The target is a DUF2958 domain-containing protein from the Rhizobium/Agrobacterium group, and the sequence used may be just one domain of it. The site centred on a strand running from target Glu100 to Ser105, with hydrophobic side chains and several acidic residues nearby.

Target sequence: MDKRKRAQRIQLISPESDVPCLQNGRKARLRTEDKQMLLTRELANQLRRNSDNSETAQHDHKPVVKFFTPDANATWLFSELASDGDTLFGLCDLGHGYPELGYASLAEISTLRGRLGLLVERDHHFTADKPLSAYADAARSRSRIVA

Starting binder, a 94-residue minibinder: SVEARRLARRLAQVIIRAGREHGFTVHLFLPEPRGEDPRRTVARVVARGPRSRLEGLLERLSEIAREESLDEESADEIVARARELLEEGFEAPQ

All structures and binding outcomes here came from computation, and none was measured. At the start, the binder laid its first helix across the site and paired its first strand with the target's backbone. A script chose the edits, all in the binder. Each mutant was made from and compared with the template, the best design so far, and its edits were carried forward only if it was predicted to be better.

The predicted outcome for p.Arg53Asp/p.Leu54Arg, against the starting design, was a gain. Both positions lay in the binder's second helix and made no steady target contact before or after. Binder Ala8 newly packed against target Tyr103, but the contacts did not show how these edits helped. This mutant became the template.

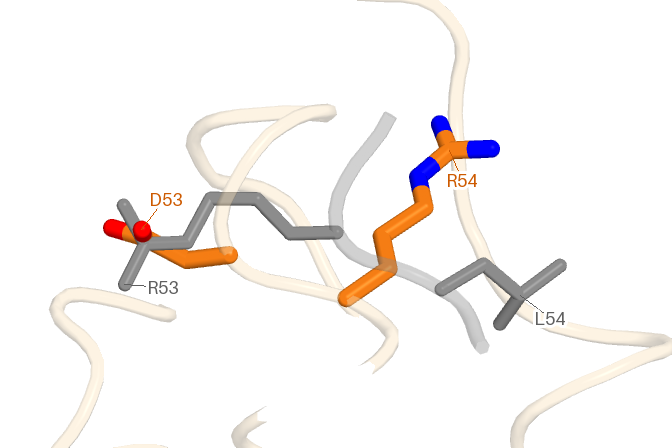
The p.Arg53Asp/p.Leu54Arg edits, with old side chains gray and new ones orange; target residues, blue in close-ups, are too distant to be drawn here. Dashes in these pictures mark polar contacts in a single prediction; some don't hold up in repeat predictions, and the text doesn't count them.

Following p.Glu21Asn/p.Leu28Met, the binder was predicted to bind about as strongly as before. Position 21, in the first helix, stayed off the interface. In the first strand, Met28 kept leucine's backbone hydrogen bond and packing with target Tyr103, although binder Leu30 lost its packing on target Leu101. Methionine, flexible and hydrophobic, seemed an adequate substitute.

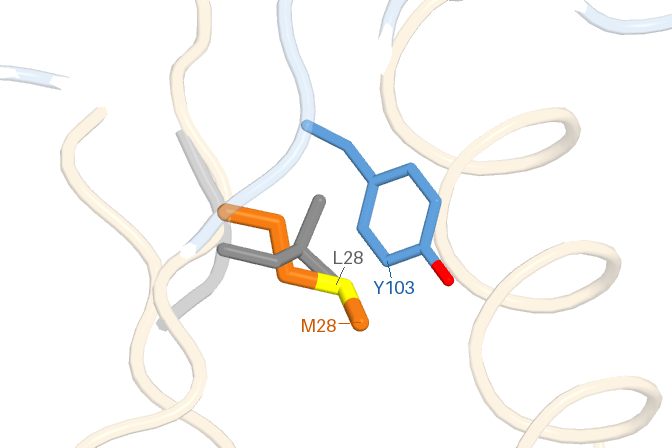
The p.Leu28Met edit beside target Tyr103.

Relative to the template, p.Ile16Phe/p.Phe29Trp was likely to be highly detrimental to binding. In the first helix, Phe16 kept isoleucine's contacts with target Tyr103, Ala104 and Ser105 and added Thr87. In the first strand, Trp29 still met target Glu100 but exchanged Leu94 for Ala7. The binder shifted, and its His27 also left target Leu94. Either larger ring may have fitted poorly.

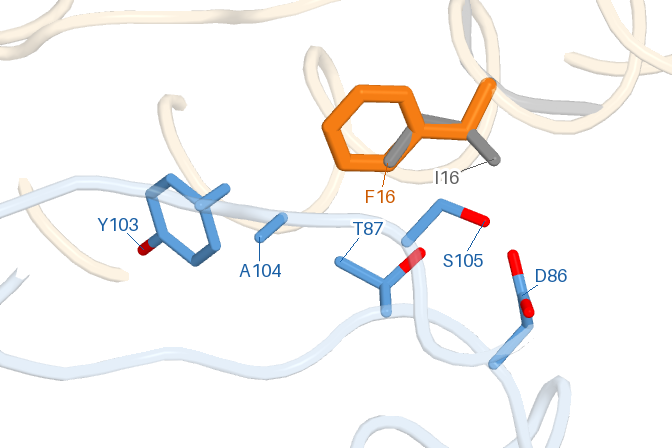
The p.Ile16Phe edit with target Asp86, Thr87, Tyr103, Ala104 and Ser105, the old binder laid onto the new pose.

The computed binding call for p.Gly23Trp/p.Phe29Lys was a large loss. Loop position 23 gave up only a faint contact with target Gln8. Lys29 lost phenylalanine's packing on target Leu94 and Glu100, merely grazing other residues, and in the shifted pose binder Leu28 lost both its hydrogen bond and its packing with target Tyr103. Phenylalanine may have suited position 29 in both size and hydrophobicity, though neither replacement was tested alone.

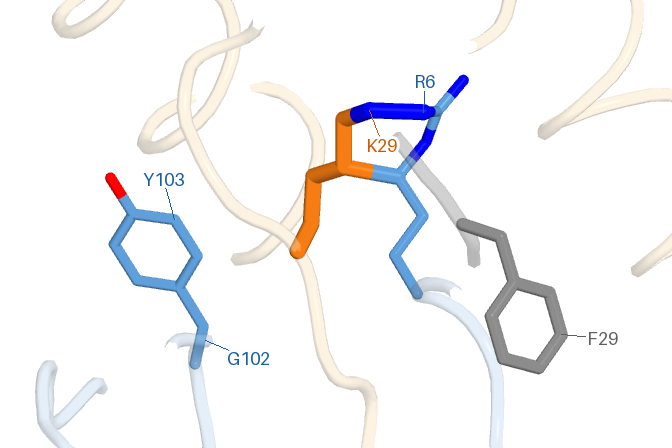
The p.Phe29Lys edit with target Arg6, Gly102 and Tyr103, the old binder laid onto the new pose.

For p.Ala8Tyr/p.Arg9Tyr/p.Gln94Met, the modelled outcome against the template was a wash. In the first helix, Tyr8 only brushed target Tyr103, where alanine had packed. Tyr9 traded a salt bridge with target Glu55 for packing on Ala82 and Thr87, while staying on Tyr103. The binder's last residue remained off the target. The pose moved, and new contacts, including a hydrogen bond from binder Arg5 to target Tyr103, perhaps offset those lost.

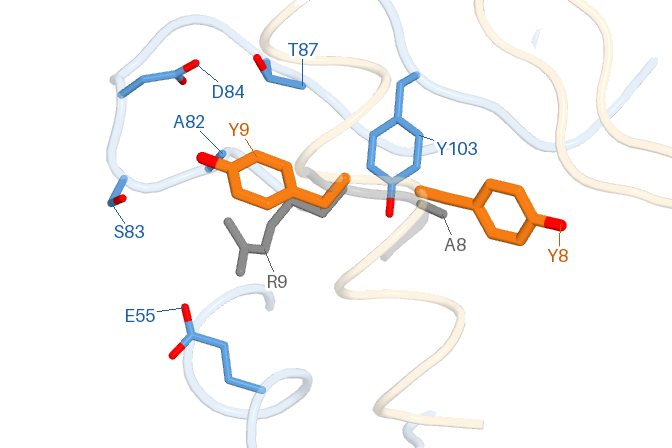
The p.Ala8Tyr/p.Arg9Tyr edits with target Glu55, Ala82, Ser83, Asp84, Thr87 and Tyr103.

With p.Arg20Glu/p.Gly35Phe, the binder was expected to bind more weakly. Arg20, in the first helix, had formed a salt bridge with target Asp86 and packed on Ala107 and Glu108. Glutamate instead put a negative charge near that aspartate, and the pose shifted. Repulsion was a plausible contributor, while loop position 35 had no steady contact in either form.

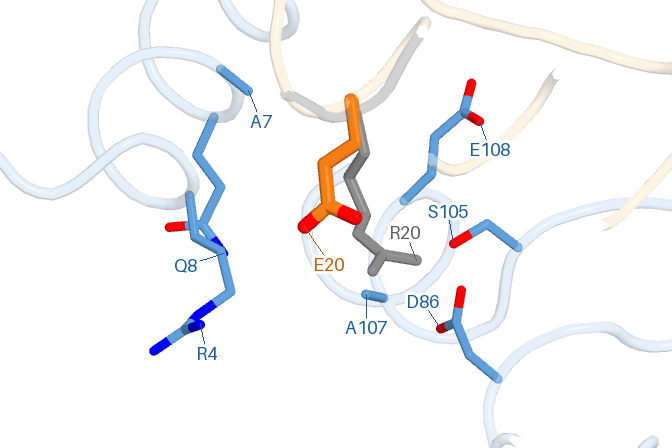
The p.Arg20Glu edit with nearby target residues, including Asp86, Ala107 and Glu108.

The pair p.Val2Ile/p.Phe24Asn was predicted to be very damaging to binding. At the start of the first helix, Ile2 kept target Ala57 but lost Thr56. Position 24, in the first strand, only grazed target Glu108 either way, yet binder His27 and Leu28 lost packing on target Cys92 and Tyr103, respectively. Phe24 may have supported the strand from within the binder, although the direct contacts explained little.

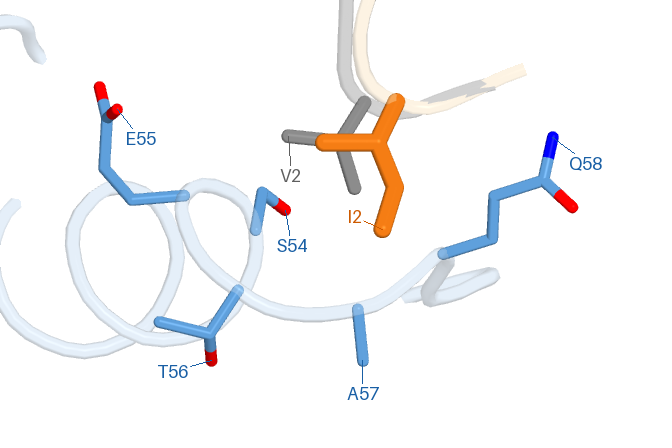
The p.Val2Ile edit beside target Ser54 through Gln58.

The call for p.Ala12Leu/p.Leu28Arg was a large predicted loss. Binder Ala12, in the first helix, and Leu28, in the first strand, had both packed on target Tyr103. The mutant could not be placed on the target with confidence, so its contacts were unknown. Extra bulk at 12 or a buried charge at 28 could each have spoiled the fit around that ring.

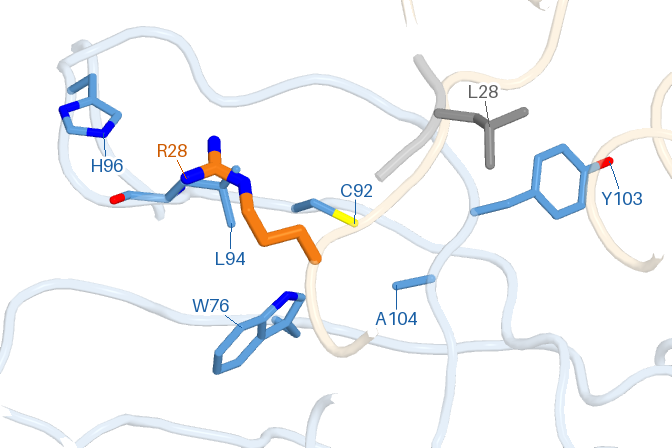
The p.Leu28Arg edit laid onto the earlier design's pose, with target Trp76, Cys92, Leu94, His96, Tyr103 and Ala104.

Compared with the template, the computed outcome for p.Leu30Pro/p.Ala92Arg was a heavy loss. Binder Leu30, in the loop after the first strand, had packed on target Phe89, Leu101 and Tyr103 and made a backbone hydrogen bond with Leu101. Proline, which has no backbone NH to donate, kept only a glancing contact with target Leu101. The binder moved, and its Arg5 lost the salt bridge with target Glu80. Position 92 stayed off the interface, making proline the likelier cause.

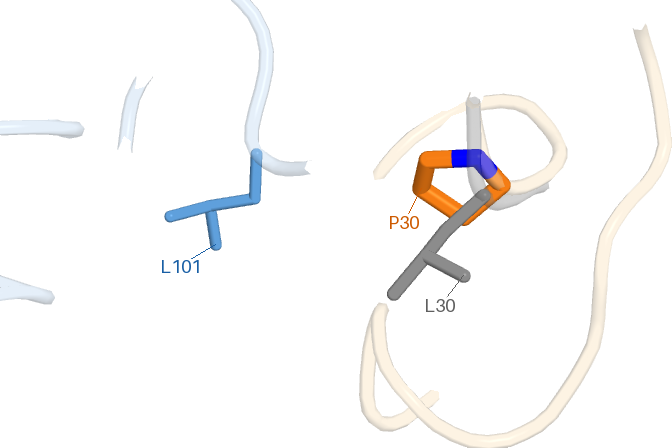
The p.Leu30Pro edit beside target Leu101, the old binder laid onto the new pose.

After p.Arg6Tyr/p.Glu32Asp, predicted binding was about unchanged. In the first helix, Tyr6 gave up arginine's salt bridge and hydrogen bond with target Glu55. The shorter Asp32, in a loop, no longer reached target Arg140. These charge pairs therefore appeared dispensable, perhaps because water competes well for charges at an interface's rim.

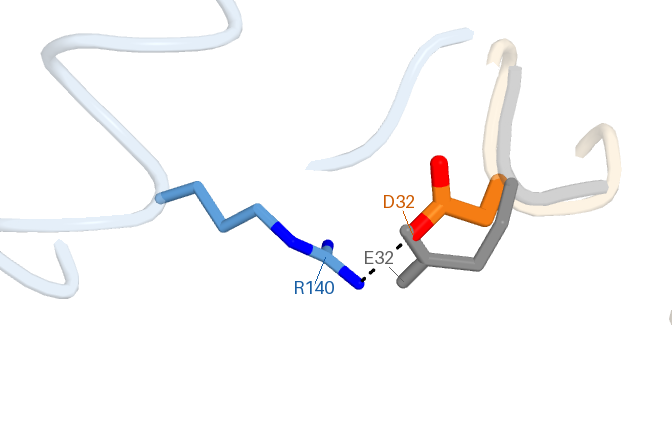
The p.Glu32Asp edit near target Arg140.

The mutant p.Gln13Tyr/p.Arg44Ile was likely to bind far less well than the template. In the first helix, Gln13 had hydrogen-bonded to target Asp84 and packed on Thr87, whereas tyrosine only skimmed Asp84. In the second strand, Ile44 replaced a salt bridge to target Glu100 with packing on Gln8, Arg9 and Ile10. As the pose shifted, binder Leu28 lost its packing on target Tyr103 and binder Leu30 left target Phe89. New contacts apparently could not compensate.

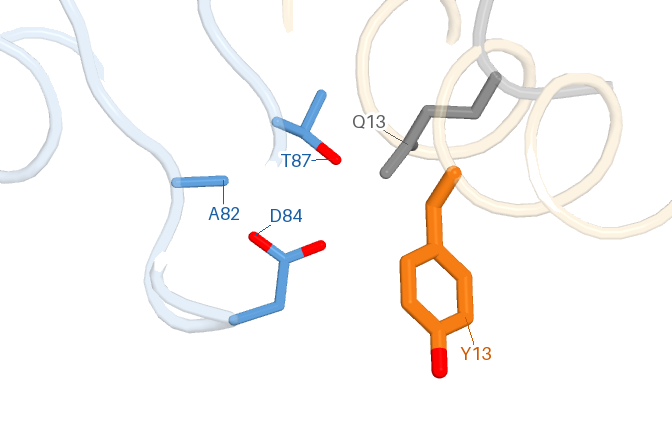
The p.Gln13Tyr edit with target Ala82, Asp84 and Thr87.

The modelled call for p.Leu28Ile/p.Leu30Pro/p.Arg66Glu was a large loss. Binder Ile28 preserved the hydrogen bond and packing with target Tyr103, and position 66, in the second helix, stayed clear of the target. Pro30 packed on target Leu101 but lost the backbone bond and the contacts with Phe89 and Tyr103, and the pose shifted. Suspicion again fell on proline.

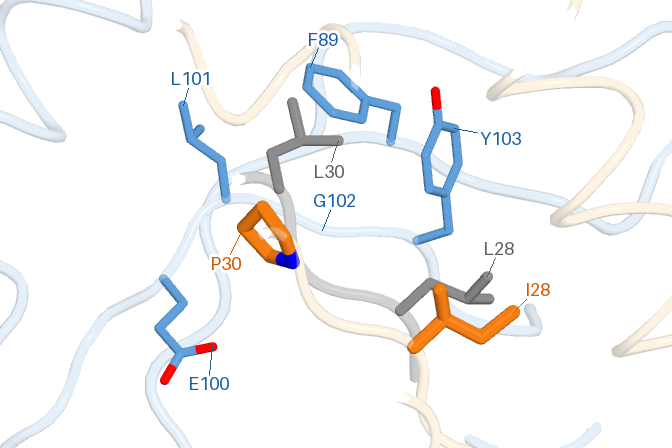
The p.Leu28Ile/p.Leu30Pro edits with target Phe89 and Glu100 through Tyr103.

For p.Arg20Lys/p.Glu32Leu, the predicted outcome was a loss. Binder Lys20 kept the salt bridge with target Asp86 but not the packing on Ala107 and Glu108. Binder Leu32 packed on target Arg140 in place of a salt bridge. Since that bridge had seemed dispensable earlier, arginine's shape at 20 may have mattered as well as its charge, though the edits were not separated.

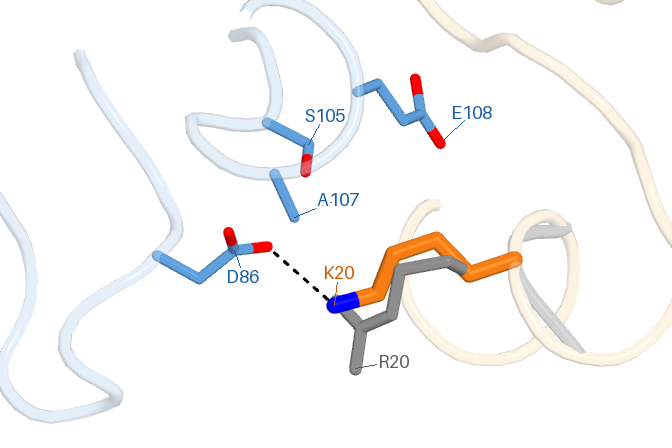
The p.Arg20Lys edit with target Asp86, Ser105, Ala107 and Glu108, the old binder laid onto the new pose.

Following p.Thr25Ile/p.Leu30Ser/p.Arg54Leu, the binder was expected to bind much more weakly. Binder Ser30 retained the backbone bond with target Leu101 but none of leucine's packing. In the first strand, Ile25 packed on target Leu12, Pro15 and Glu108, where threonine had only grazed Glu108 and Leu112. Position 54 reverted to its starting residue, still off the interface. The pose shifted and binder Arg5 lost target Glu80, suggesting that the backbone bond at 30 was not enough to hold the arrangement.

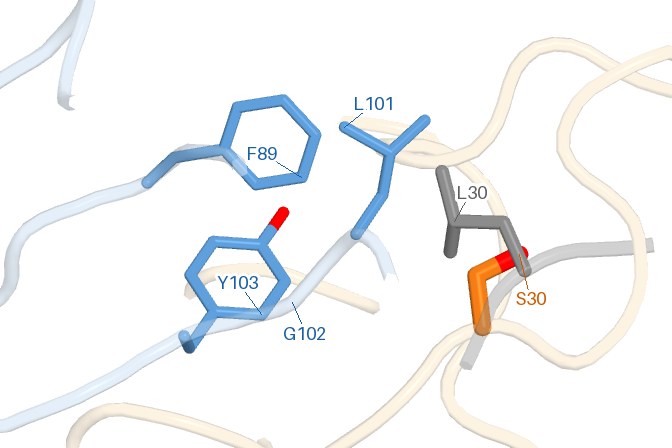
The p.Leu30Ser edit with target Phe89, Leu101, Gly102 and Tyr103.

Relative to the template, p.His27Arg/p.Ser52Glu/p.Gln94Leu was likely to be beneficial for binding. In the first strand, His27 had hydrogen-bonded to target Trp76 and packed on Cys92, Leu94 and Ala104. Arginine kept only the target Leu94 contact but added a salt bridge with target Glu108, a fitting use of its long hydrocarbon stem and charged tip. Binder positions 52 and 94 made no steady contact, so Arg27 was a plausible but unproven source of the gain. This mutant became the template.

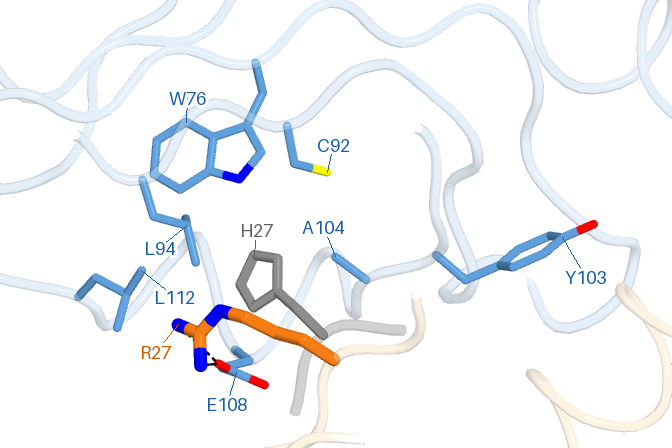
The p.His27Arg edit with nearby target residues, including Trp76, Cys92, Leu94, Ala104 and Glu108.

The computed call for p.Val46Arg/p.Leu61Pro/p.Pro93Leu was a large loss. These positions, in the binder's second strand, second helix and tail, had no steady target contact before or after, so the interface offered no explanation. Proline within a helix, or a charge replacing a strand valine, may have disturbed the binder's own fold.

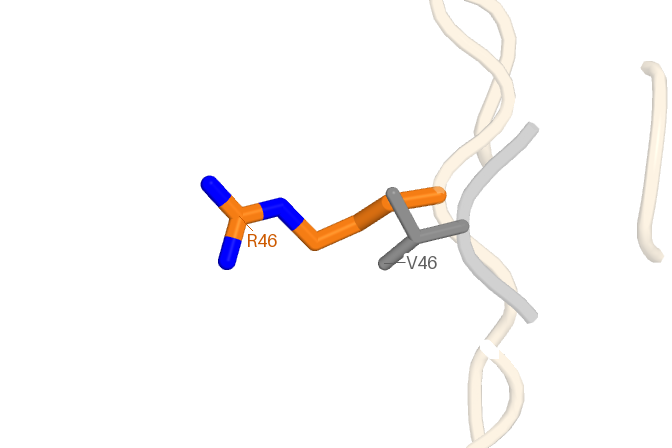
The p.Val46Arg edit, with no target residue close enough to be drawn.

Against the template, the modelled outcome for p.Leu30Ser/p.Val46Arg was a loss. Binder Ser30 kept its backbone bond and packing with target Leu101 but lost Phe89 and Tyr103, while Arg46 stayed off the target. The pose shifted, and binder Val26 and Arg27 both lost their bonds to target Glu108. Each edit had appeared in an earlier losing mutant, so either could have contributed.

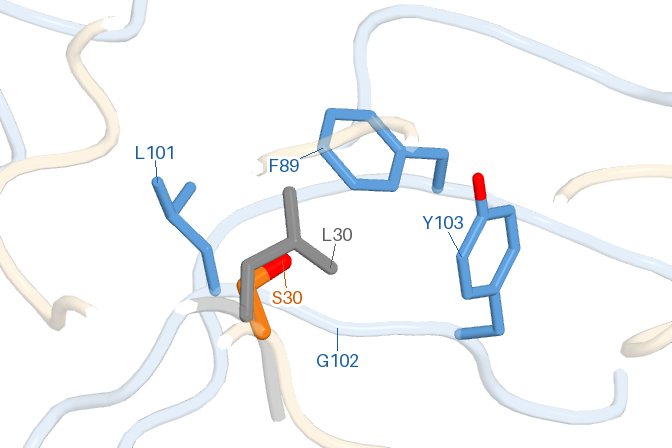
The p.Leu30Ser edit beside target Phe89 and Leu101 through Tyr103.

With p.Val2Pro/p.Pro33Glu, the binder was predicted to bind about as strongly as before. Binder Pro2 kept target Thr56 and Ala57 but not Gln58, and loop position 33 lost only a faint contact with target Arg140. Binder Arg6 lost its salt bridge with target Glu55, while binder Gln13 gained packing on target Asp84. Proline was probably tolerated because a helix's first turn does not need its backbone NH.

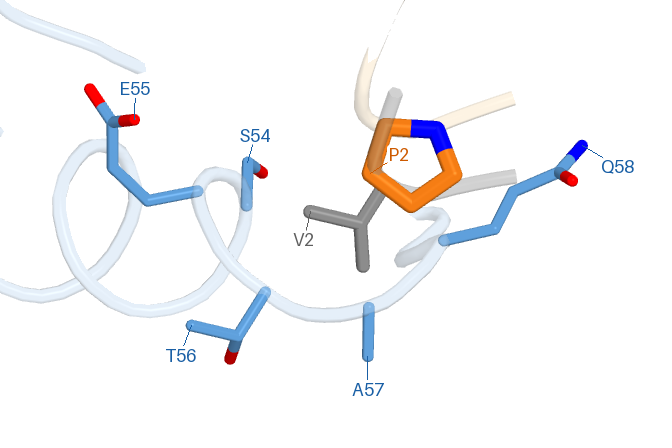
The p.Val2Pro edit beside target Ser54 through Gln58.

The best design overall carried p.His27Arg/p.Ser52Glu/p.Arg53Asp/p.Leu54Arg/p.Gln94Leu. It was predicted to bind better than the starting design, with a confidently modelled interface.

Final binder: SVEARRLARRLAQVIIRAGREHGFTVRLFLPEPRGEDPRRTVARVVARGPREDREGLLERLSEIAREESLDEESADEIVARARELLEEGFEAPL

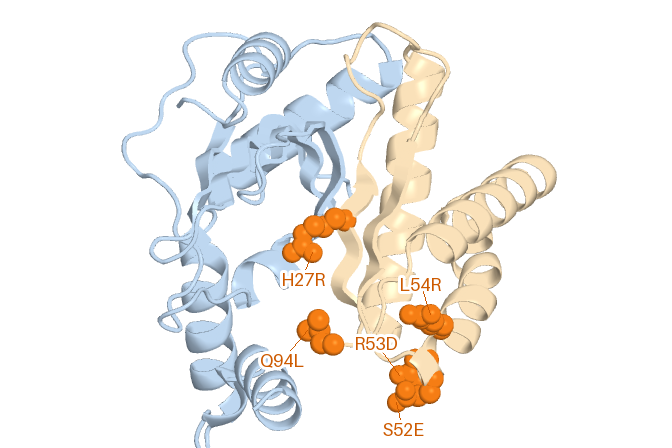
The final complex, with the target pale blue, the binder pale orange and side chains that differ from the start as orange spheres.

Because edits always came in groups, the lessons for single positions remained inferences. Above all, the predictions favored backbone pairing backed by hydrophobic packing, with binder position 28 bonded to target Tyr103 and position 30 to target Leu101. Leucine or methionine suited 28, and leucine suited 30, where it also reached target Phe89. Binder Ala8, Arg9, Ala12 and Ile16 completed the packing around target Tyr103, and Phe29 lay against target Glu100.

Around that core, the predictions favored arginines facing the target's acids: binder Arg5 at target Glu80, Arg27 at Glu108 and Arg44 at Glu100. They also favored keeping binder Gln13 and Arg20, although the latter's bridge to target Asp86 was not among the final contacts. Binder positions 6, 8, 9, 32 and 33 looked more forgiving.

The predictions disfavored mutants with proline or serine at binder position 30, bulkier residues at 12, 13, 16 or 29, a positive charge at 28 or 29, or glutamate or lysine at 20. They also argued for keeping binder Phe24, Val46 and Leu61, which had little or no contact with the target but may have held the binding surface in shape.